The binder covers a surface of S-formylglutathione hydrolase from Pseudomonadota that is built mostly from loops, with short stretches of helix and strand. This surface combines an aromatic patch, an acidic loop and a group of arginines.

Target sequence: MELIEQSRIFEGRQLRLRHASSSCHCDMTLAIFLPPQAVDQSVPVVWWLSGLTCNDQNFTTKAGAQRIAAELGLAIIAPDTSPRGAEVPDAEDGAWDFGQGAGFYVNATQAPYDRHYQMADYIQQELPSAIQQALPSLLKDFKPLDFSRQSISGHSMGGHGALTLAIKHPEQYRSASAFAPICAPSDCPWGQKALGAYIGQDRNAWRKYDAVALLEDRGYSKPLLVDQGMADSFLDVQLMPDRLEKICQEKRIPLTLNRRAGYDHSYYFISTFIESHLRFHAEALAQV

Starting design, a 63-residue helical minibinder: EGGLTPAQKRERVKALTRMIRRDGDMTDERAREILDEQEEIARELGDDDLLADIQEFRDFVLM

All structures and binding effects described here are computed predictions, and none has been measured.

In the starting model, binder helix 1 meets the target loop running from Arg84 to Gln100, and the binder loop that follows lies against target Arg16, Asn55 and Gln57. Helix 3 covers the aromatic patch around target Trp96 and Phe234.

## p.Asp59Phe

Placing phenylalanine at position 59 of helix 3 gives a large predicted gain over the starting design. The aspartate has no stable partner, whereas the ring rests against target His265 and Ser266, probably burying surface that the small, charged side chain leaves open. Elsewhere, binder Lys14 and Asp53 gain contacts, while binder Phe60 and Met63 lose some. This mutant becomes the baseline.

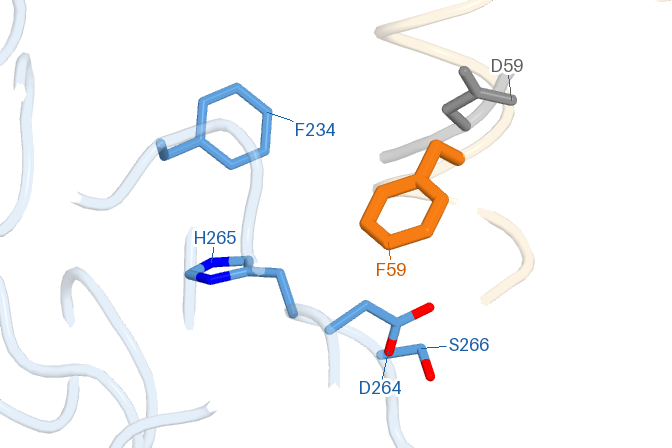
The p.Asp59Phe site, with the old side chain in gray, the new one in orange, and target Phe234, Asp264, His265 and Ser266 in blue. The close-ups each come from a single predicted structure, whose polar contacts are dashed; the text goes by what most predictions agree on, which may be fewer bonds.

## p.Lys14Asn

This helix 1 substitution is predicted to be harmless. Lysine touches target Asp93 and Gly94, and the shorter asparagine reaches only the glycine. Binder Arg22 gains a salt bridge to target Asp90, which may compensate. The baseline keeps Lys14.

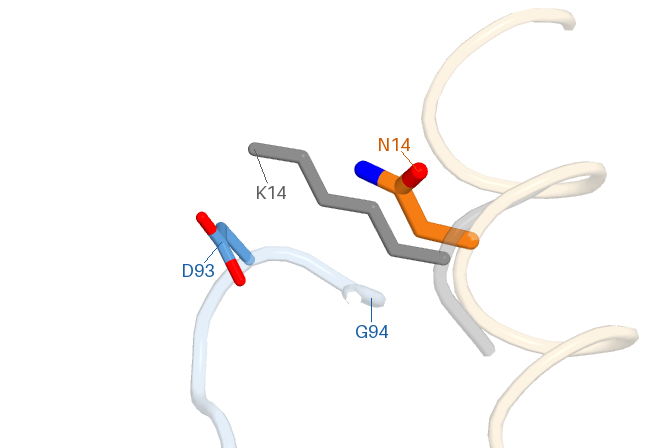
Substitution p.Lys14Asn beside target Asp93 and Gly94.

## p.Gly24Val

With valine at loop position 24, the modelled interaction gets stronger. Glycine offers only a backbone hydrogen bond to target Asn55. Valine's backbone bonds instead to target Arg16 and Gln57, and its side chain nestles against target Asn55 and Arg84. A compact branched group apparently fills spare room, outweighing a lost backbone bond from binder Met26 to target Asn55. Val24 joins the baseline.

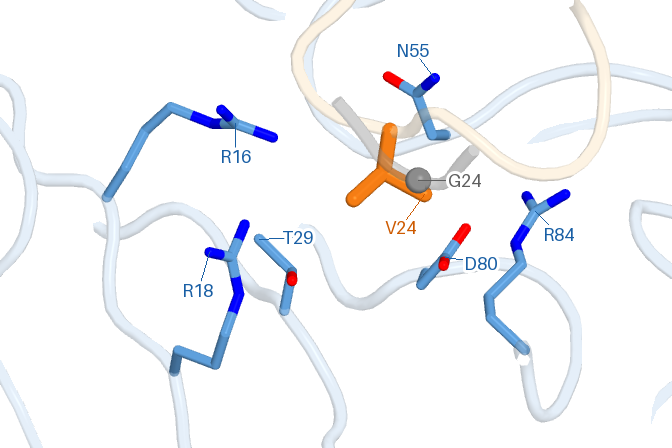
Substitution p.Gly24Val among target Arg16, Arg18, Thr29, Asn55, Asp80 and Arg84.

## p.Met63Val

Changing the binder's C-terminal methionine to valine leaves the prediction about the same. Both residues touch target Tyr268 and form a main-chain hydrogen bond with target Tyr267, an interaction that needs no particular side chain. Valine also meets target Ser266, without evident benefit. Met63 stays.

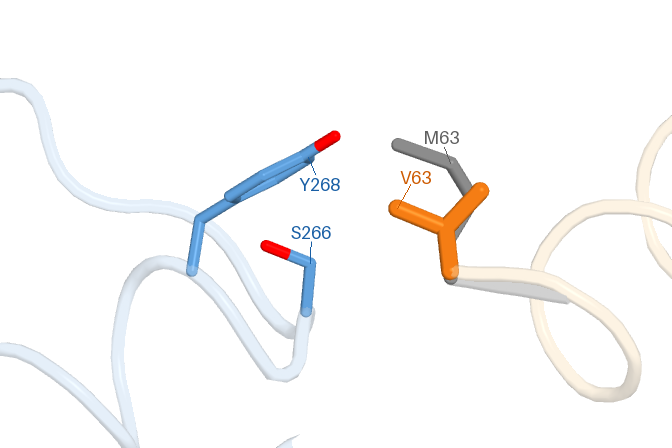
Substitution p.Met63Val with target Ser266 and Tyr268.

## p.Arg18Lys

The calculation is indifferent to lysine at position 18 of helix 1. Arginine only grazes target Asp90, and lysine is similarly marginal near target Ala91, so neither seems to contribute much. The baseline is unchanged.

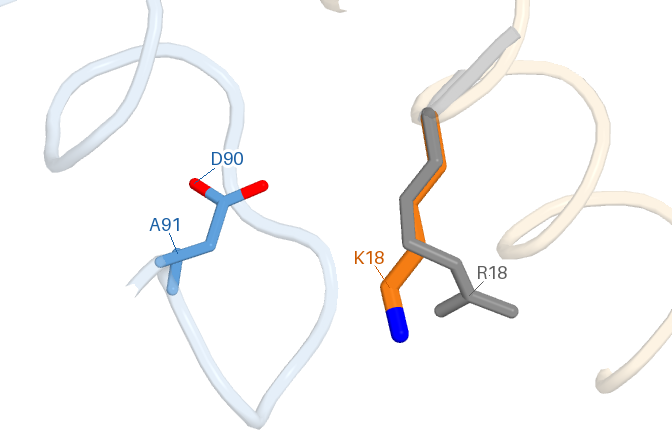
Substitution p.Arg18Lys near target Asp90 and Ala91.

## p.Val24His

Histidine at loop position 24 produces a large predicted loss. It keeps the backbone bond to target Arg16 and the contact with target Arg84, but gives up valine's interactions with target Asn55 and Gln57. Its neighbours suffer too: binder Asp25 loses a salt bridge to target Arg18, and binder Met26 its bond to target Gln57. The ring is probably too bulky to let the loop sit as before. Val24 is retained.

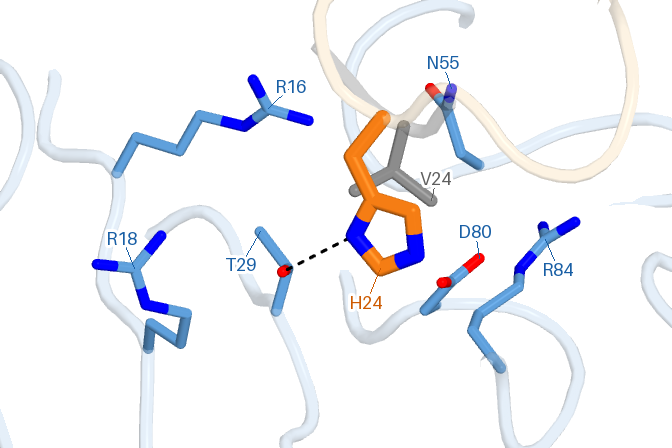
Substitution p.Val24His among target Arg16, Arg18, Thr29, Asn55, Asp80 and Arg84.

## p.Glu56Asp

Shortening this helix 3 side chain has little predicted effect. Glutamate lies against target Trp96 and Phe234, while aspartate reaches only the tryptophan, suggesting that the other contact matters little. Glu56 remains.

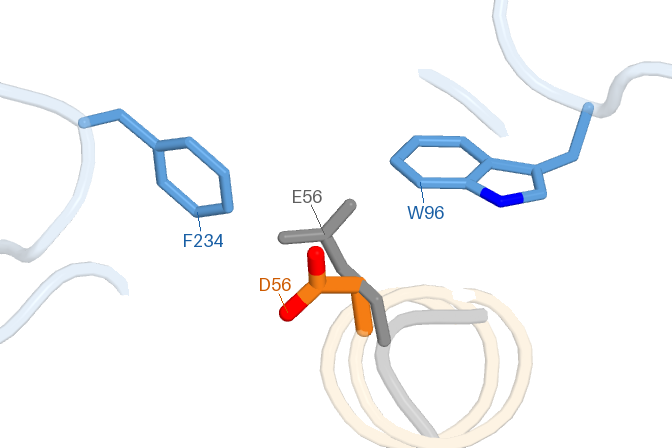
Substitution p.Glu56Asp beside target Trp96 and Phe234.

## p.Asp25Trp

Tryptophan at loop position 25 is disfavored by the calculation. Aspartate forms salt bridges with target Arg16 and Arg18, and the indole trades them for packing against target Ile4, Glu5 and Arg16. The backbone bonds from binder Val24 and Met26 to target Gln57 also disappear. The added packing seems insufficient to repay the lost charge pairing and loop anchoring, and Asp25 is kept.

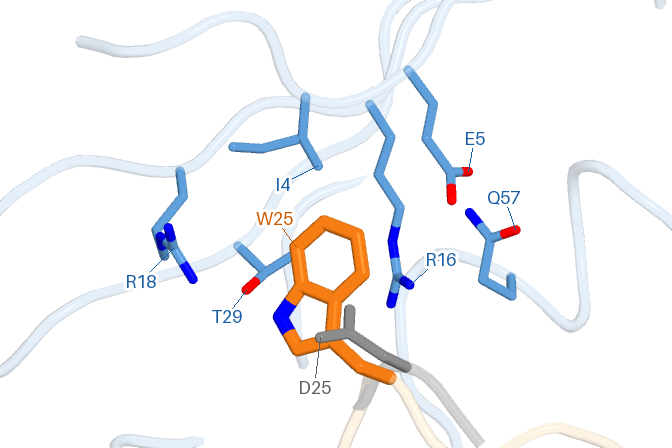
Substitution p.Asp25Trp with target Ile4, Glu5, Arg16, Arg18, Thr29 and Gln57.

## p.Glu56Arg

Reversing the charge at binder position 56 is predicted to be harmless. Arginine merely brushes target Trp96 and Phe234, where glutamate makes closer contact. Together with the aspartate mutant, this suggests that neither charge nor close packing is critical here. The baseline stands.

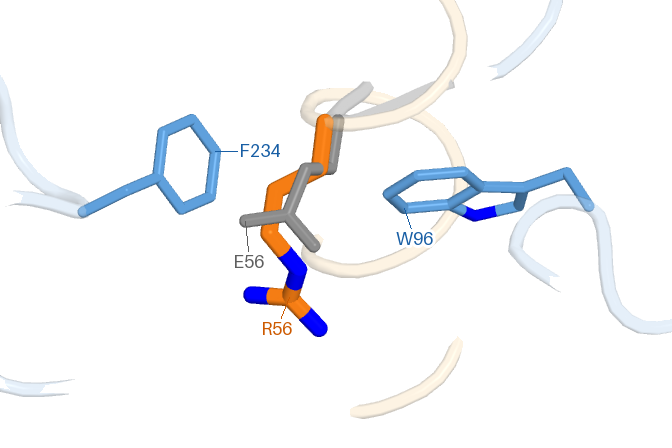
Substitution p.Glu56Arg beside target Trp96 and Phe234.

## p.Met26Ile

Isoleucine at loop position 26 brings neither a predicted gain nor a loss. Both residues bond to target Gln57 through the backbone, which plausibly explains the tolerance, although binder Val24 loses its contact with target Asn55. The substitution is not carried forward.

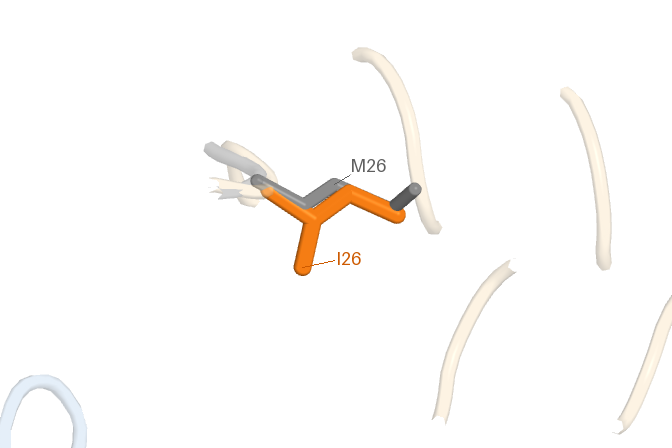
Substitution p.Met26Ile, with no target residue close enough to be drawn.

## p.Arg21Trp

The modelled interaction gets much weaker with tryptophan at position 21 of helix 1. Arginine pairs with target Asp90 and donates hydrogen bonds to the backbone of target Ala95, Phe98 and Gln100. Tryptophan retains a backbone bond to target Arg84 and leans on target Ala95 and Trp96, but the side-chain polar network is gone, as is the contact of binder Val24 with target Asn55. This target loop appears to need a flexible, positively charged donor. The mutant is set aside.

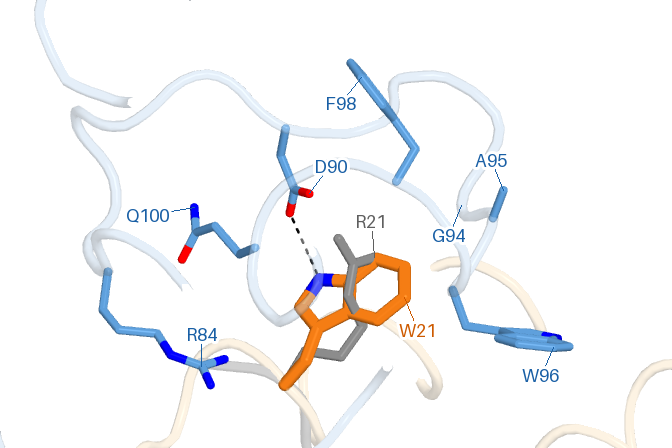
Substitution p.Arg21Trp among target Arg84, Asp90, Gly94, Ala95, Trp96, Phe98 and Gln100.

## p.Arg21Lys

Lysine at the same position is predicted to be helpful. It preserves the salt bridge to target Asp90, the hydrogen bonds to target Arg84, Ala95 and Phe98, and the packing against target Trp96. The bond to target Gln100 becomes a simple contact.

Target Trp96 also gains a contact with binder Thr17 and a backbone hydrogen bond from binder Asp53. The slimmer cation may let both helices settle around the tryptophan, although the contacts do not establish this. Lys21 enters the baseline.

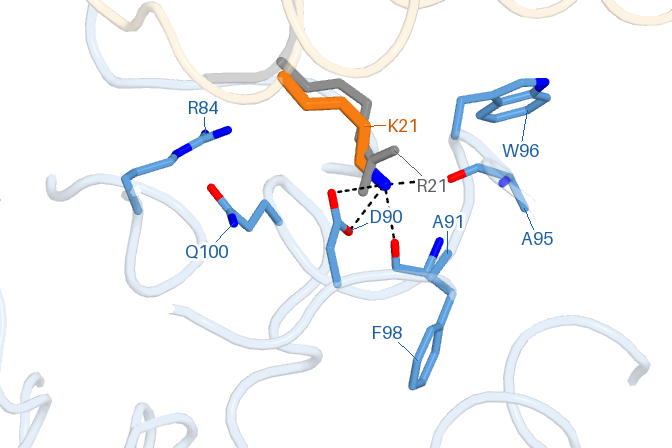
Substitution p.Arg21Lys among target Arg84, Asp90, Ala91, Ala95, Trp96, Phe98 and Gln100.

## p.Phe60Met

With methionine at position 60 of helix 3, the modelled interaction holds steady. It keeps phenylalanine's backbone bond to target Thr53 and its packing with target Thr53, Trp96, Phe234 and His265, losing only target Trp190. A long nonpolar chain can apparently stand in for the ring. Phe60 stays.

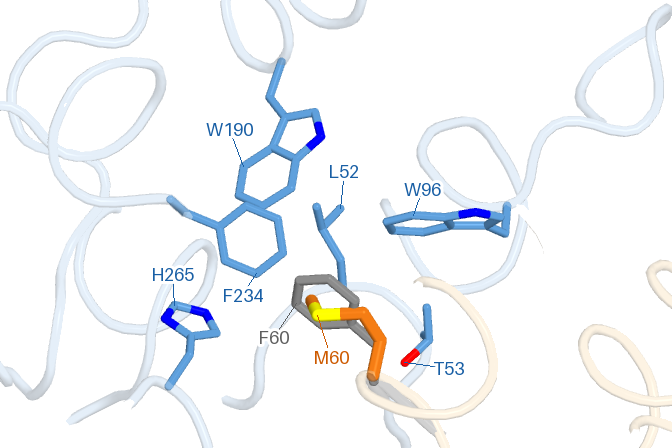
Substitution p.Phe60Met among target Leu52, Thr53, Trp96, Trp190, Phe234 and His265.

## p.Asp25Ser

Serine at loop position 25 is neutral in the calculation. A hydrogen bond to target Arg16 replaces the salt bridges to target Arg16 and Arg18, and binder Met26 loses its bond to target Gln57. The negative charge therefore looks dispensable, and the penalty for tryptophan more likely reflects its bulk or the absence of any polar bond to the arginines. The baseline retains Asp25.

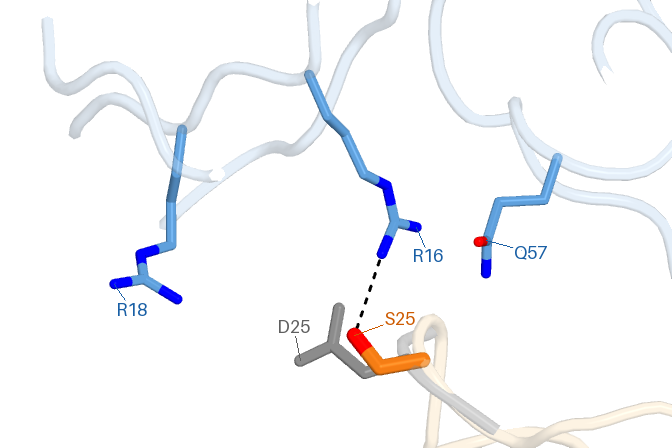
Substitution p.Asp25Ser with target Arg16, Arg18 and Gln57.

## What the predictions favor

The best design of the series is p.Arg21Lys + p.Gly24Val + p.Asp59Phe, a large predicted gain over the start.

Its sequence: EGGLTPAQKRERVKALTRMIKRDVDMTDERAREILDEQEEIARELGDDDLLADIQEFRFFVLM

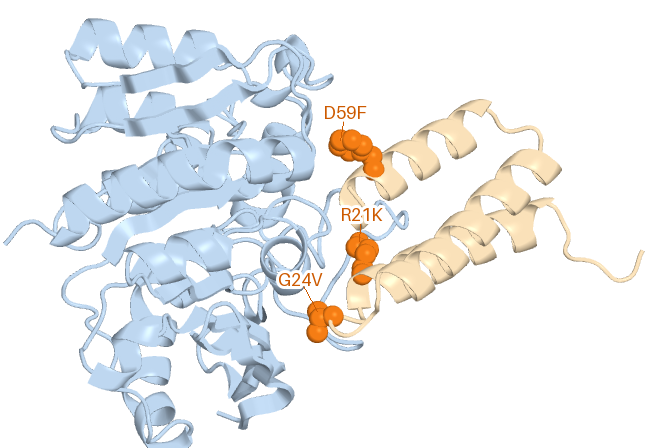
The whole final complex, with the target in pale blue, the binder in pale orange, and the side chains that differ from the start as orange spheres.

On binder helix 3, the predictions favor large nonpolar side chains: phenylalanine at 59 against target His265 and Ser266, and phenylalanine or methionine at 60 beside target Trp96 and Phe234. On helix 1, they favor a cation at 21 to engage target Asp90 and the nearby backbone, with lysine ahead of arginine. In the binder loop facing target Arg16, they favor compact valine at 24 and a small polar residue, aspartate or serine, at 25.

Binder positions 14, 18, 26, 56 and 63 tolerate the substitutions tried. The changes to avoid, according to the calculation, are bulky rings at the polar anchoring sites: tryptophan at 21 or 25, and histidine at 24.